# A nanobody against a Coprococcus zinc finger protein

A tryptophan on a helix near the C-terminus is the landmark of this site on a treble clef zinc finger domain-containing protein from Coprococcus. A second helical stretch and the loop after it complete the surface.

Target sequence: MLAGYNDLATTDKNLLSDWDYEQNRIQPTEVSRTSAKRAWWKCRHGHSWSMKINERTILGKGCRICEQEYLSVFPAFALSYYSHIKGLKIELGSDRVLGIPLDTYIPSEQVAIEVNSGSEDMEILKEHLCQQRGIKRIKLPMKTNETEIAYAQRIKAAFQSVHIFITSDTEEDVGTIRNVFENWRNSQ

Starting nanobody: QVQLVESGGGLVQPGGSLRLSCAASGIRLFLLLMGWYRQAPGKQRELVARSLSDGTTDYADSVKGRFTISRDNDKSTVYLQMNSLKPEDTAVYYCNIFAVPRGRLKPSYSWGQGTQVTVSS

Folding the sequences together gives this model.
């Protein structure tokens, strides 16, 4: 390996801002981008983690904590995005119709889309109150290891079940939603 | 839930201009997705203009070149500049905002109650 030619500091300059110089014994000039060695990283939001160099460079992986934060809100962002492009009125986290919060309520269709799960007692209560009021309740939690694309397709299927057809490209939609979220996060 | 107040509608002659405003509540918000929709009597609501936080904009074909969407994040306000107005632009105009409060990851999705735009001779 030739420093200044094929070392990480030369080939992946954009990653150097995440290199934790205080915790790492090795320097970015001393390793290649294909190295399987673990290094300490620190993102611009202050999260610290350990990760193989080639996972950063080859697999494009980043801060797990930032990714988990994004995925925790992806369902709400995606539902809001699709409602926006279809011109639907929705209510997020509103207790207006039941007296307790619904994750997403679509008044025009009398449909609730719920992406989070509460206690067993709360789930029973919500189901009862929805049935009592003629509200269709669709449970749509994001599954473990489900991709954003797969989940967005399930959102589209849920809308289709109430005759709302979303014809946009799902892969492009997911990219847009992430870009919008990252713009918010970077403006903090 | 964030409250939206649209303003700027009214009666205008063909070829005239109007500027619509949509102001969110007093809490400072980062506007992530912003849109203007319109609905004429007997017709379905349609997208007029959309703006994303990254500066991307999208317009209905019928208004391209005549309408401009813009925003002021400091005032939590979205604008629609409407020039060269036509009778076909007559509708109730609705603002739609997807936003996040400063310092909290708690999204808000809101519609305004609408403002009437009438274009007639």
């Amino acid at each position: 390996m030739l420093a200044g030619y094929n070392d990480l500091a030369t080939t992946d300059k954009n990653l150097l801002s995440d290199w934790d110089y205080e915790q790492n014994r090795i320097q970015p000039t001393e390793v290649s981008r294909t190295s399987a060695k673990r290094a300490w990283w620190k993102c611009r939001h202050g999260h610290s983690w350990s990760m193989k160099i080639n996972e950063r460079t080859i697999l494009g992986k980043g801060c797990r904590i930032c990714e988990q934060e994004y995925l925790s809100v992806f369902p709400a962002f995606a539902l809001s995005y699709y409602s926006h492009i279809k011109g639907l009125k929705i209510e997020l986290g509103s207790d207006r119709v039941l007296g307790i919060p619904l994750d997403t309520y679509i008044p025009s269709e009398q449909v609730a889309i719920e992406v989070n799960s509460g206690s067993e007692d709360m789930e029973i209560l919500k189901e009862h109150l929805c049935q009592q009021r003629g509200i269709k309740r669709i449970k749509l939690p994001m599954k473990t290891n489900e991709t954003e694309i797969a989940y967005a397709q399930r959102i589209k299927a849920a809308f289709q079940s109430v005759h709302i057809f979303i014809t946009s490209d799902t892969e492009e939609d997911v990219g847009t939603i992430r870009n919008v979220f990252e713009n918010w996060r970077n403006s903090q | 839930q964030v409250q939206l107040v649209e303003s700027g509608g009214g009666l205008v002659q063909p070829g005239g201009s109007l500027r619509l405003s949509c102001a969110a509540s007093g809490i400072r918000l980062f506007l992530l997705l912003m849109g203007w929709y319109r609905q004429a009597p007997g017709k379905q609501r349609e997208l007029v203009a959309r703006s994303l936080s990254d500066g991307t904009t999208d317009y209905a074909d019928s208004v391209k070149g005549r309408f401009t969407i813009s925003r002021d994040n400091d005032k939590s306000t979205v604008y629609l500049q409407m020039n060269s107005l036509k009778p076909e632009d007559t509708a109730v105009y609705y603002c739609n905002i997807f936003a996040v409060p400063r310092g909290r990851l708690k999204p808000s999705y809101s519609w305004g109650q609408g403002t009437q735009v009438t274009v007639s001779s």

Nothing here is measured in a lab: every structure and outcome is a computed prediction. Numbering runs sequentially along each chain, not by an antibody scheme.

The tryptophan is target W184, and the nanobody initially meets it with F30 and L32 from CDR1 and V100 and L105 from CDR3. Each candidate makes one or two swaps in the incumbent, the best design so far, and is compared with it.

## Candidate 1

We begin with P to F at position 107 in CDR3, where the proline rests on target F77. The variant is predicted to bind less strongly than the incumbent. It has no reliable pose, so contacts cannot tell us why, and the proline stays.

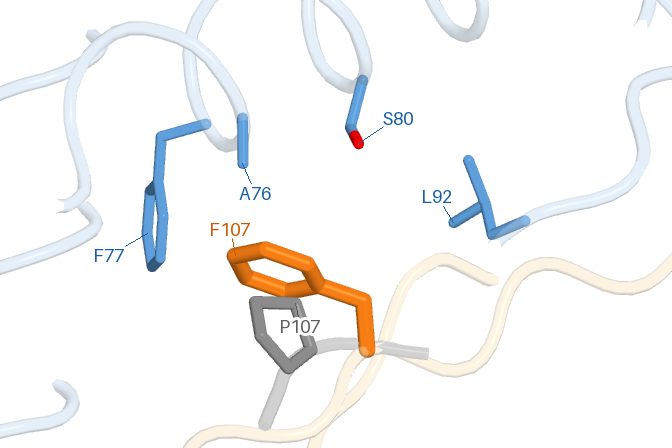
P107F near target A76, F77, S80 and L92, with the old side chain gray, the new one orange and target residues blue. Here and below, any dashes link polar atoms that lie close in one sampled model; some don't hold up in repeat predictions, and the text doesn't count them.

## Candidate 2

Next door is S to V at position 108, where the serine only grazes target L92. The predicted outcome is a gain of affinity, and V108 is carried forward. The valine makes equally little contact, so the interface offers no explanation. Its β-branched side chain may favor an extended backbone here.

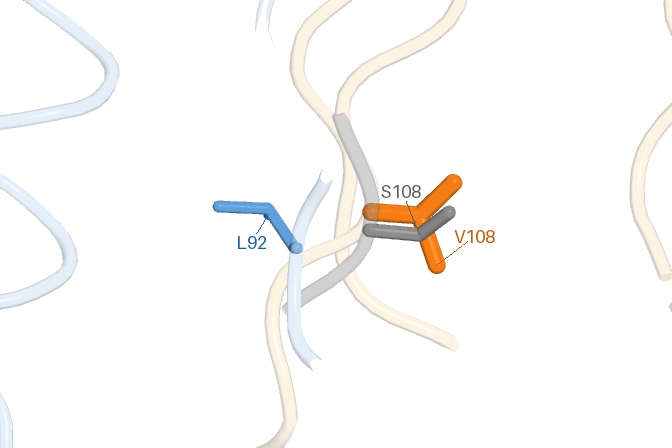
S108V beside target L92.

## Candidate 3

Two CDR1 swaps come together: F to M at position 30 and M to K at position 34. F30 lies against target N183, W184 and S187, while M34 just brushes target H84. From the prediction, my guess is that the pair greatly weakens binding. No convincing complex forms. The lost ring could be responsible, as could a charge at a position that usually faces the domain's core.

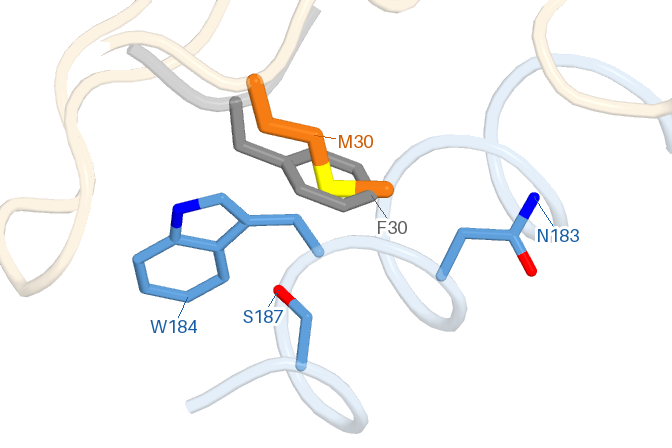
F30M with target N183, W184 and S187.

## Candidate 4

The swap is L to R at position 105, whose CDR3 leucine sits among target V73, F77, F181 and W184. In the model, association seems to deteriorate. The arginine retains only W184, probably because its charged tip is a poor partner for the rest of this hydrophobic patch.

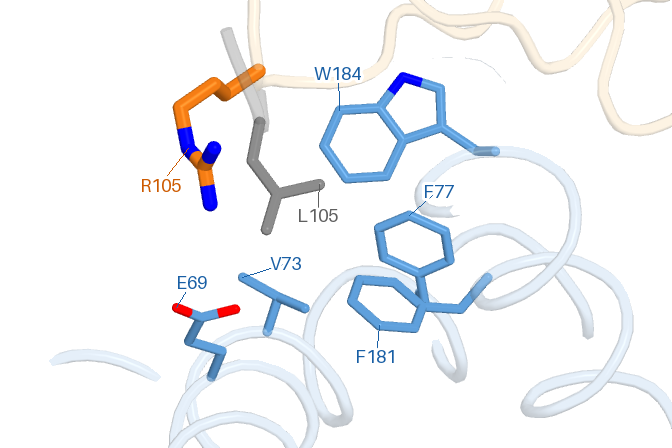
L105R with target E69, V73, F77, F181 and W184.

## Candidate 5

Also in CDR3 is V to D at position 100, where the valine touches target F77 and W184. Predicted binding worsens sharply, and the binder cannot be placed with confidence. A carboxylate against these rings would likely give up water and get little back.

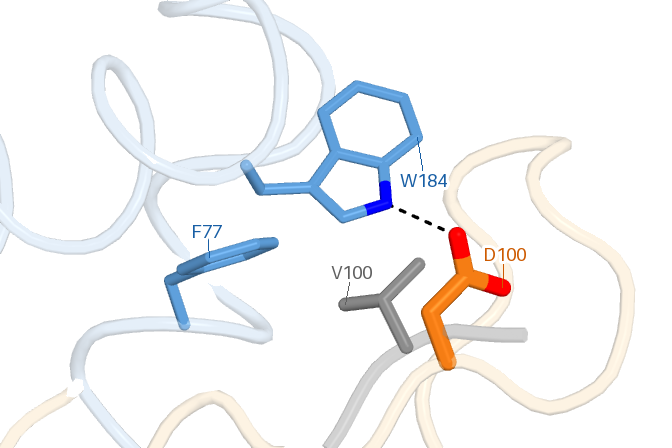
V100D with target F77 and W184.

## Candidate 6

This candidate combines G to D at position 35, at the end of CDR1, with F to I at position 98 in CDR3. G35 hardly reaches target H84, and F98 leans on target F77 and S80. The variant is expected to bind far less strongly than the incumbent. Its pose is uncertain. Aspartate may crowd the space glycine leaves, or isoleucine may fail to replace the ring; the pair cannot distinguish these.

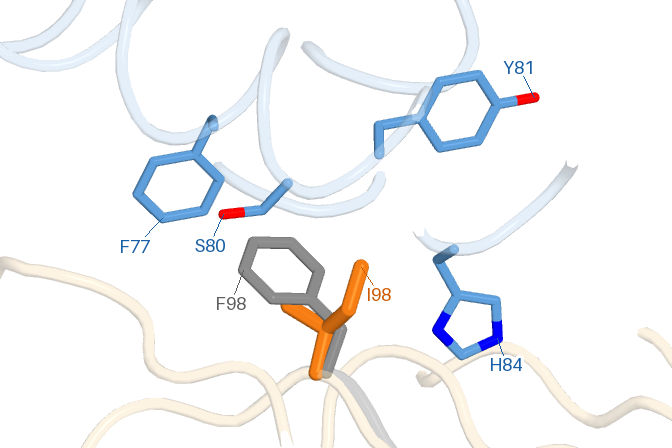
F98I with target F77, S80, Y81 and H84.

## Candidate 7

In CDR2 we have S to I at position 53, whose serine hydrogen-bonds to target N183. The prediction is a loss of affinity. Isoleucine still touches N183, but without the hydrogen bond, which is the likely cost. Binder R50 gains a bond to the backbone of target I85, while binder F30 loses target N183 and binder L105 loses target F77.

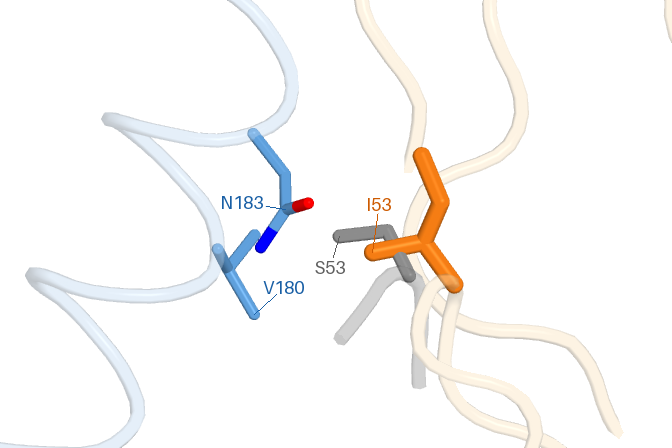
S53I with target V180 and N183.

## Candidate 8

Here the swap is F to D at position 98, replacing the ring that contacts target F77 and S80. I read the prediction as much weaker binding. No dependable pose emerges. Presumably aspartate both leaves a cavity and brings charge to a largely nonpolar surface.

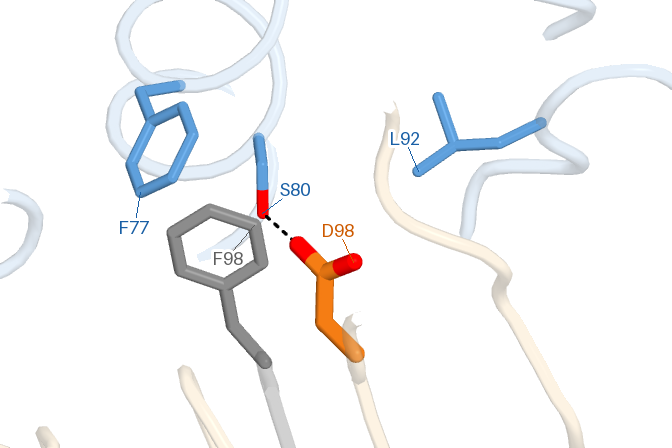
F98D with target F77, S80 and L92.

## Candidate 9

Now comes F to W at position 30, where the phenylalanine meets target N183, W184 and S187. The modelled association appears to deteriorate. Tryptophan keeps W184 and S187 but loses N183, suggesting that the larger ring system fits less comfortably.

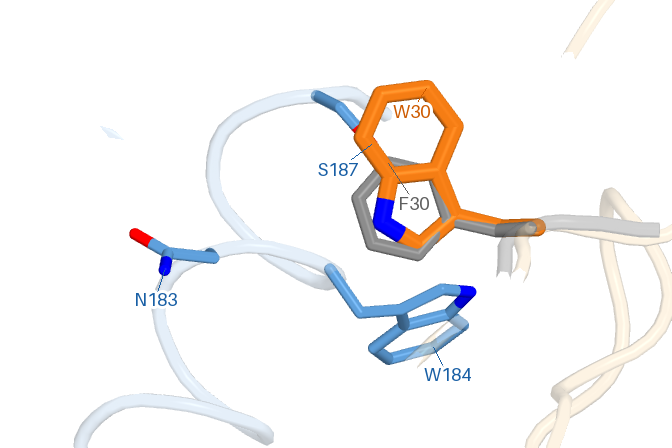
F30W with target N183, W184 and S187.

## Candidate 10

We return to P to F at position 107, now with V108 alongside; the proline still rests on target F77. Predicted binding improves, and F107 joins the incumbent. The ring spans target V73, A76 and F77, although binder L105 gives up F77.

Wider hydrophobic coverage is a plausible reason, but the same swap loses in candidate 1, and the only difference is position 108. Perhaps valine supports the loop's shape once proline no longer constrains it.

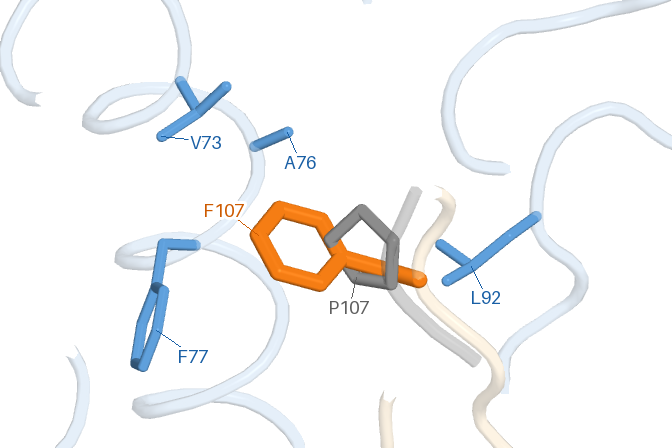
P107F with target V73, A76, F77 and L92.

## Candidate 11

The swap is L to S at position 32, a CDR1 leucine touching target F77, V180 and W184. This variant is computed to bind much less strongly than the incumbent, with no trustworthy pose. The leucine bridges both helical stretches, and serine is probably too small and polar to do that.

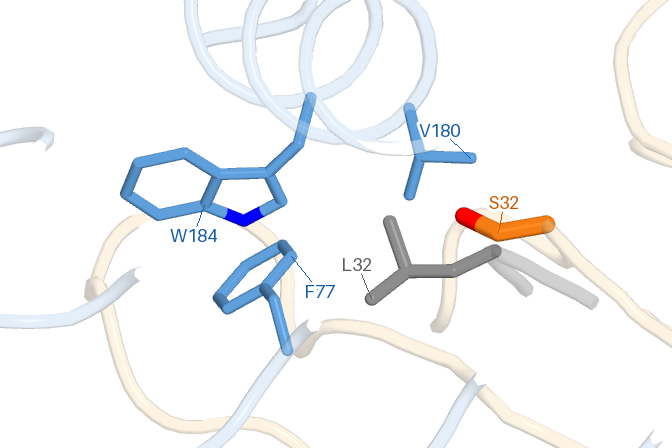
L32S with target F77, V180 and W184.

## Candidate 12

CDR1 receives F to Y at position 30 and M to S at position 34. F30 currently contacts target W184 and S187, and M34 skims target H84. The predicted outcome is higher affinity, so both swaps are kept.

Y30 packs against W184 alone, S34 remains marginal to H84, and binder S53 gains a hydrogen bond to the backbone of target V180. A small resettling of the loops may be the benefit, but neither swap can take the credit individually.

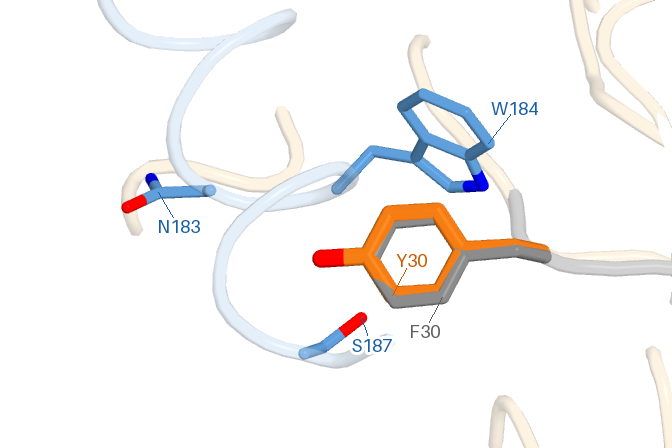
F30Y with target N183, W184 and S187.

## Candidate 13

In CDR3, R to S at position 104 accompanies L to R at position 105. R104 has no persistent target contact, while L105 touches target V73, F181 and W184. My reading of the model is that binding is about unchanged, and the incumbent stays.

S104 grazes W184, and R105 again keeps only that residue. Binder Q1 gains a hydrogen bond to the backbone of target L92, and binder F107 loses target A76. Why is arginine tolerated here but not in candidate 4? Removing the adjacent charge may help, or F107 may now share the leucine's job.

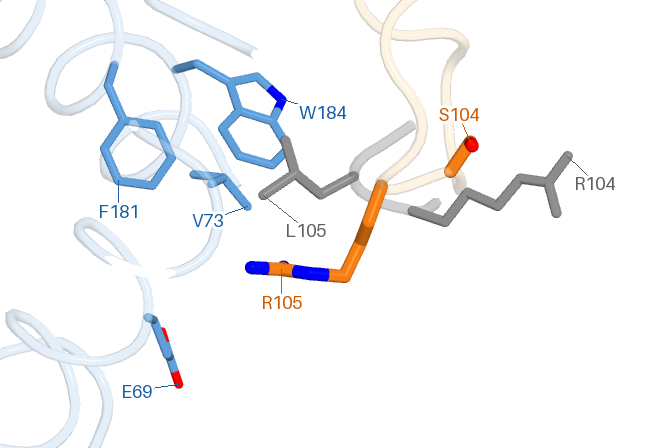
R104S and L105R with target E69, V73, F181 and W184.

## Candidate 14

Next is S to V at position 53. The serine hydrogen-bonds to the backbone of target V180, and its own backbone bonds to target N183. Association seems to deteriorate badly in the prediction.

Valine merely packs against V180, and the pose shifts. Binder L52 moves from target V180 to Y81, binder Y109 trades its contacts with target S83 for a hydrogen bond to S80, and the backbone of binder G103 bonds to target Q188. Together with candidate 7, this suggests that a small polar residue helps hold CDR2 in register.

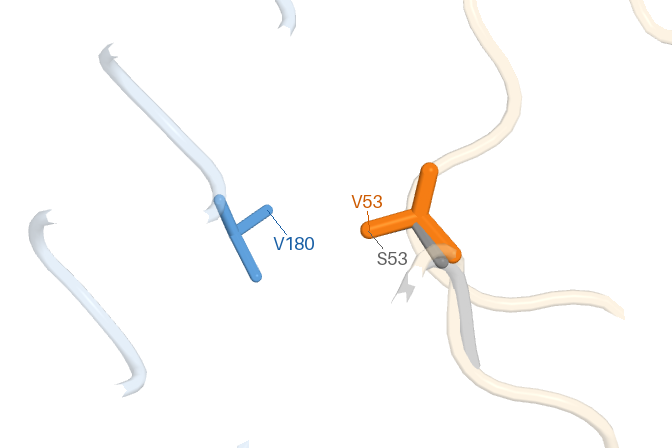
S53V beside target V180, with the old binder laid onto the new pose.

## Candidate 15

The swap is Y to I at position 30, where the tyrosine lies against target W184. Predicted binding worsens. Isoleucine touches the same residue, so the contacts alone do not explain it. A flat, six-membered ring may simply match the indole better.

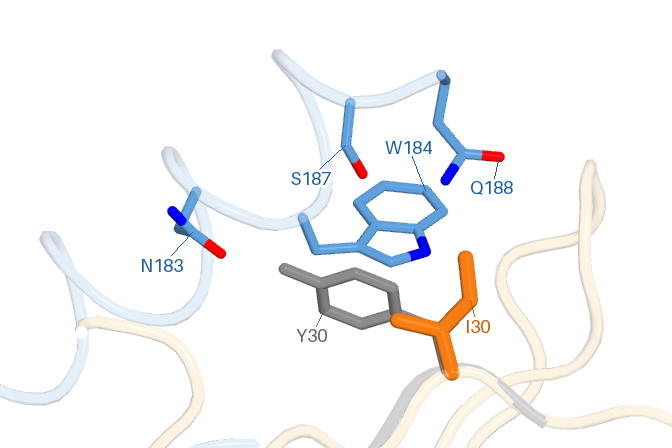
Y30I with target N183, W184, S187 and Q188.

## Candidate 16

This candidate has L to R at position 52, a CDR2 leucine resting on target V180. It is predicted to bind far less strongly than the incumbent, and no credible pose results. A long, charged side chain probably cannot be accommodated against this nonpolar part of the helix.

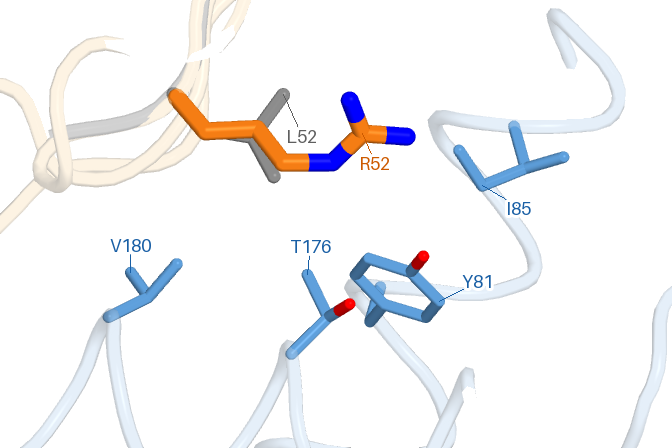
L52R with target Y81, I85, T176 and V180, with the variant laid onto the earlier design's pose.

## The best design

Candidate 12 is the best overall, carrying Y30, S34, F107 and V108. Its interface is modelled with confidence, and its predicted binding is far better than the starting nanobody's.

Final nanobody: QVQLVESGGGLVQPGGSLRLSCAASGIRLYLLLSGWYRQAPGKQRELVARSLSDGTTDYADSVKGRFTISRDNDKSTVYLQMNSLKPEDTAVYYCNIFAVPRGRLKFVYSWGQGTQVTVSS

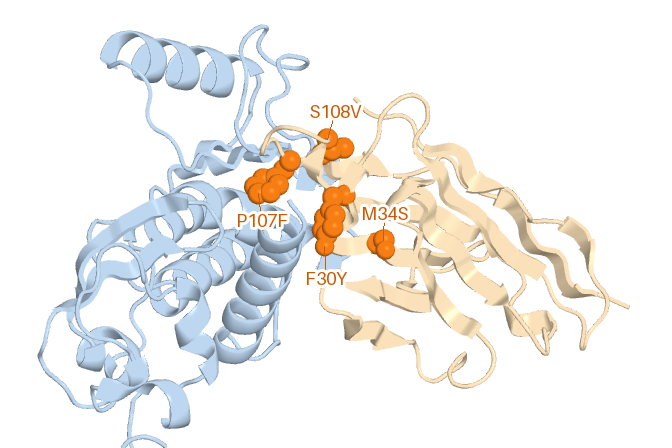
The final complex, with the target pale blue, the binder pale orange and side chains that differ from the start as orange spheres.

## What this target wants

The predictions favor hydrophobic cover for target F77, V180 and W184, supplied by binder L32, L52, F98 and V100. Binder L105 and F107 extend that cover to target V73, A76 and F181, with F107 helping only when V108 is present. Position 30 does best with a single aromatic ring against target W184, most successfully tyrosine paired with S34. Position 53 prefers serine, which can hydrogen-bond near target V180 and N183.

Binder Y37, N96, Y109 and W111 also hydrogen-bond to the target stretch from S83 to L88. None is varied, so their importance is inferred from structure alone.

The predictions argue against charge at binder positions 52, 98 and 100, serine at 32, branched hydrophobes at 53, and tryptophan or isoleucine at 30. Arginine at 105 is at best neutral.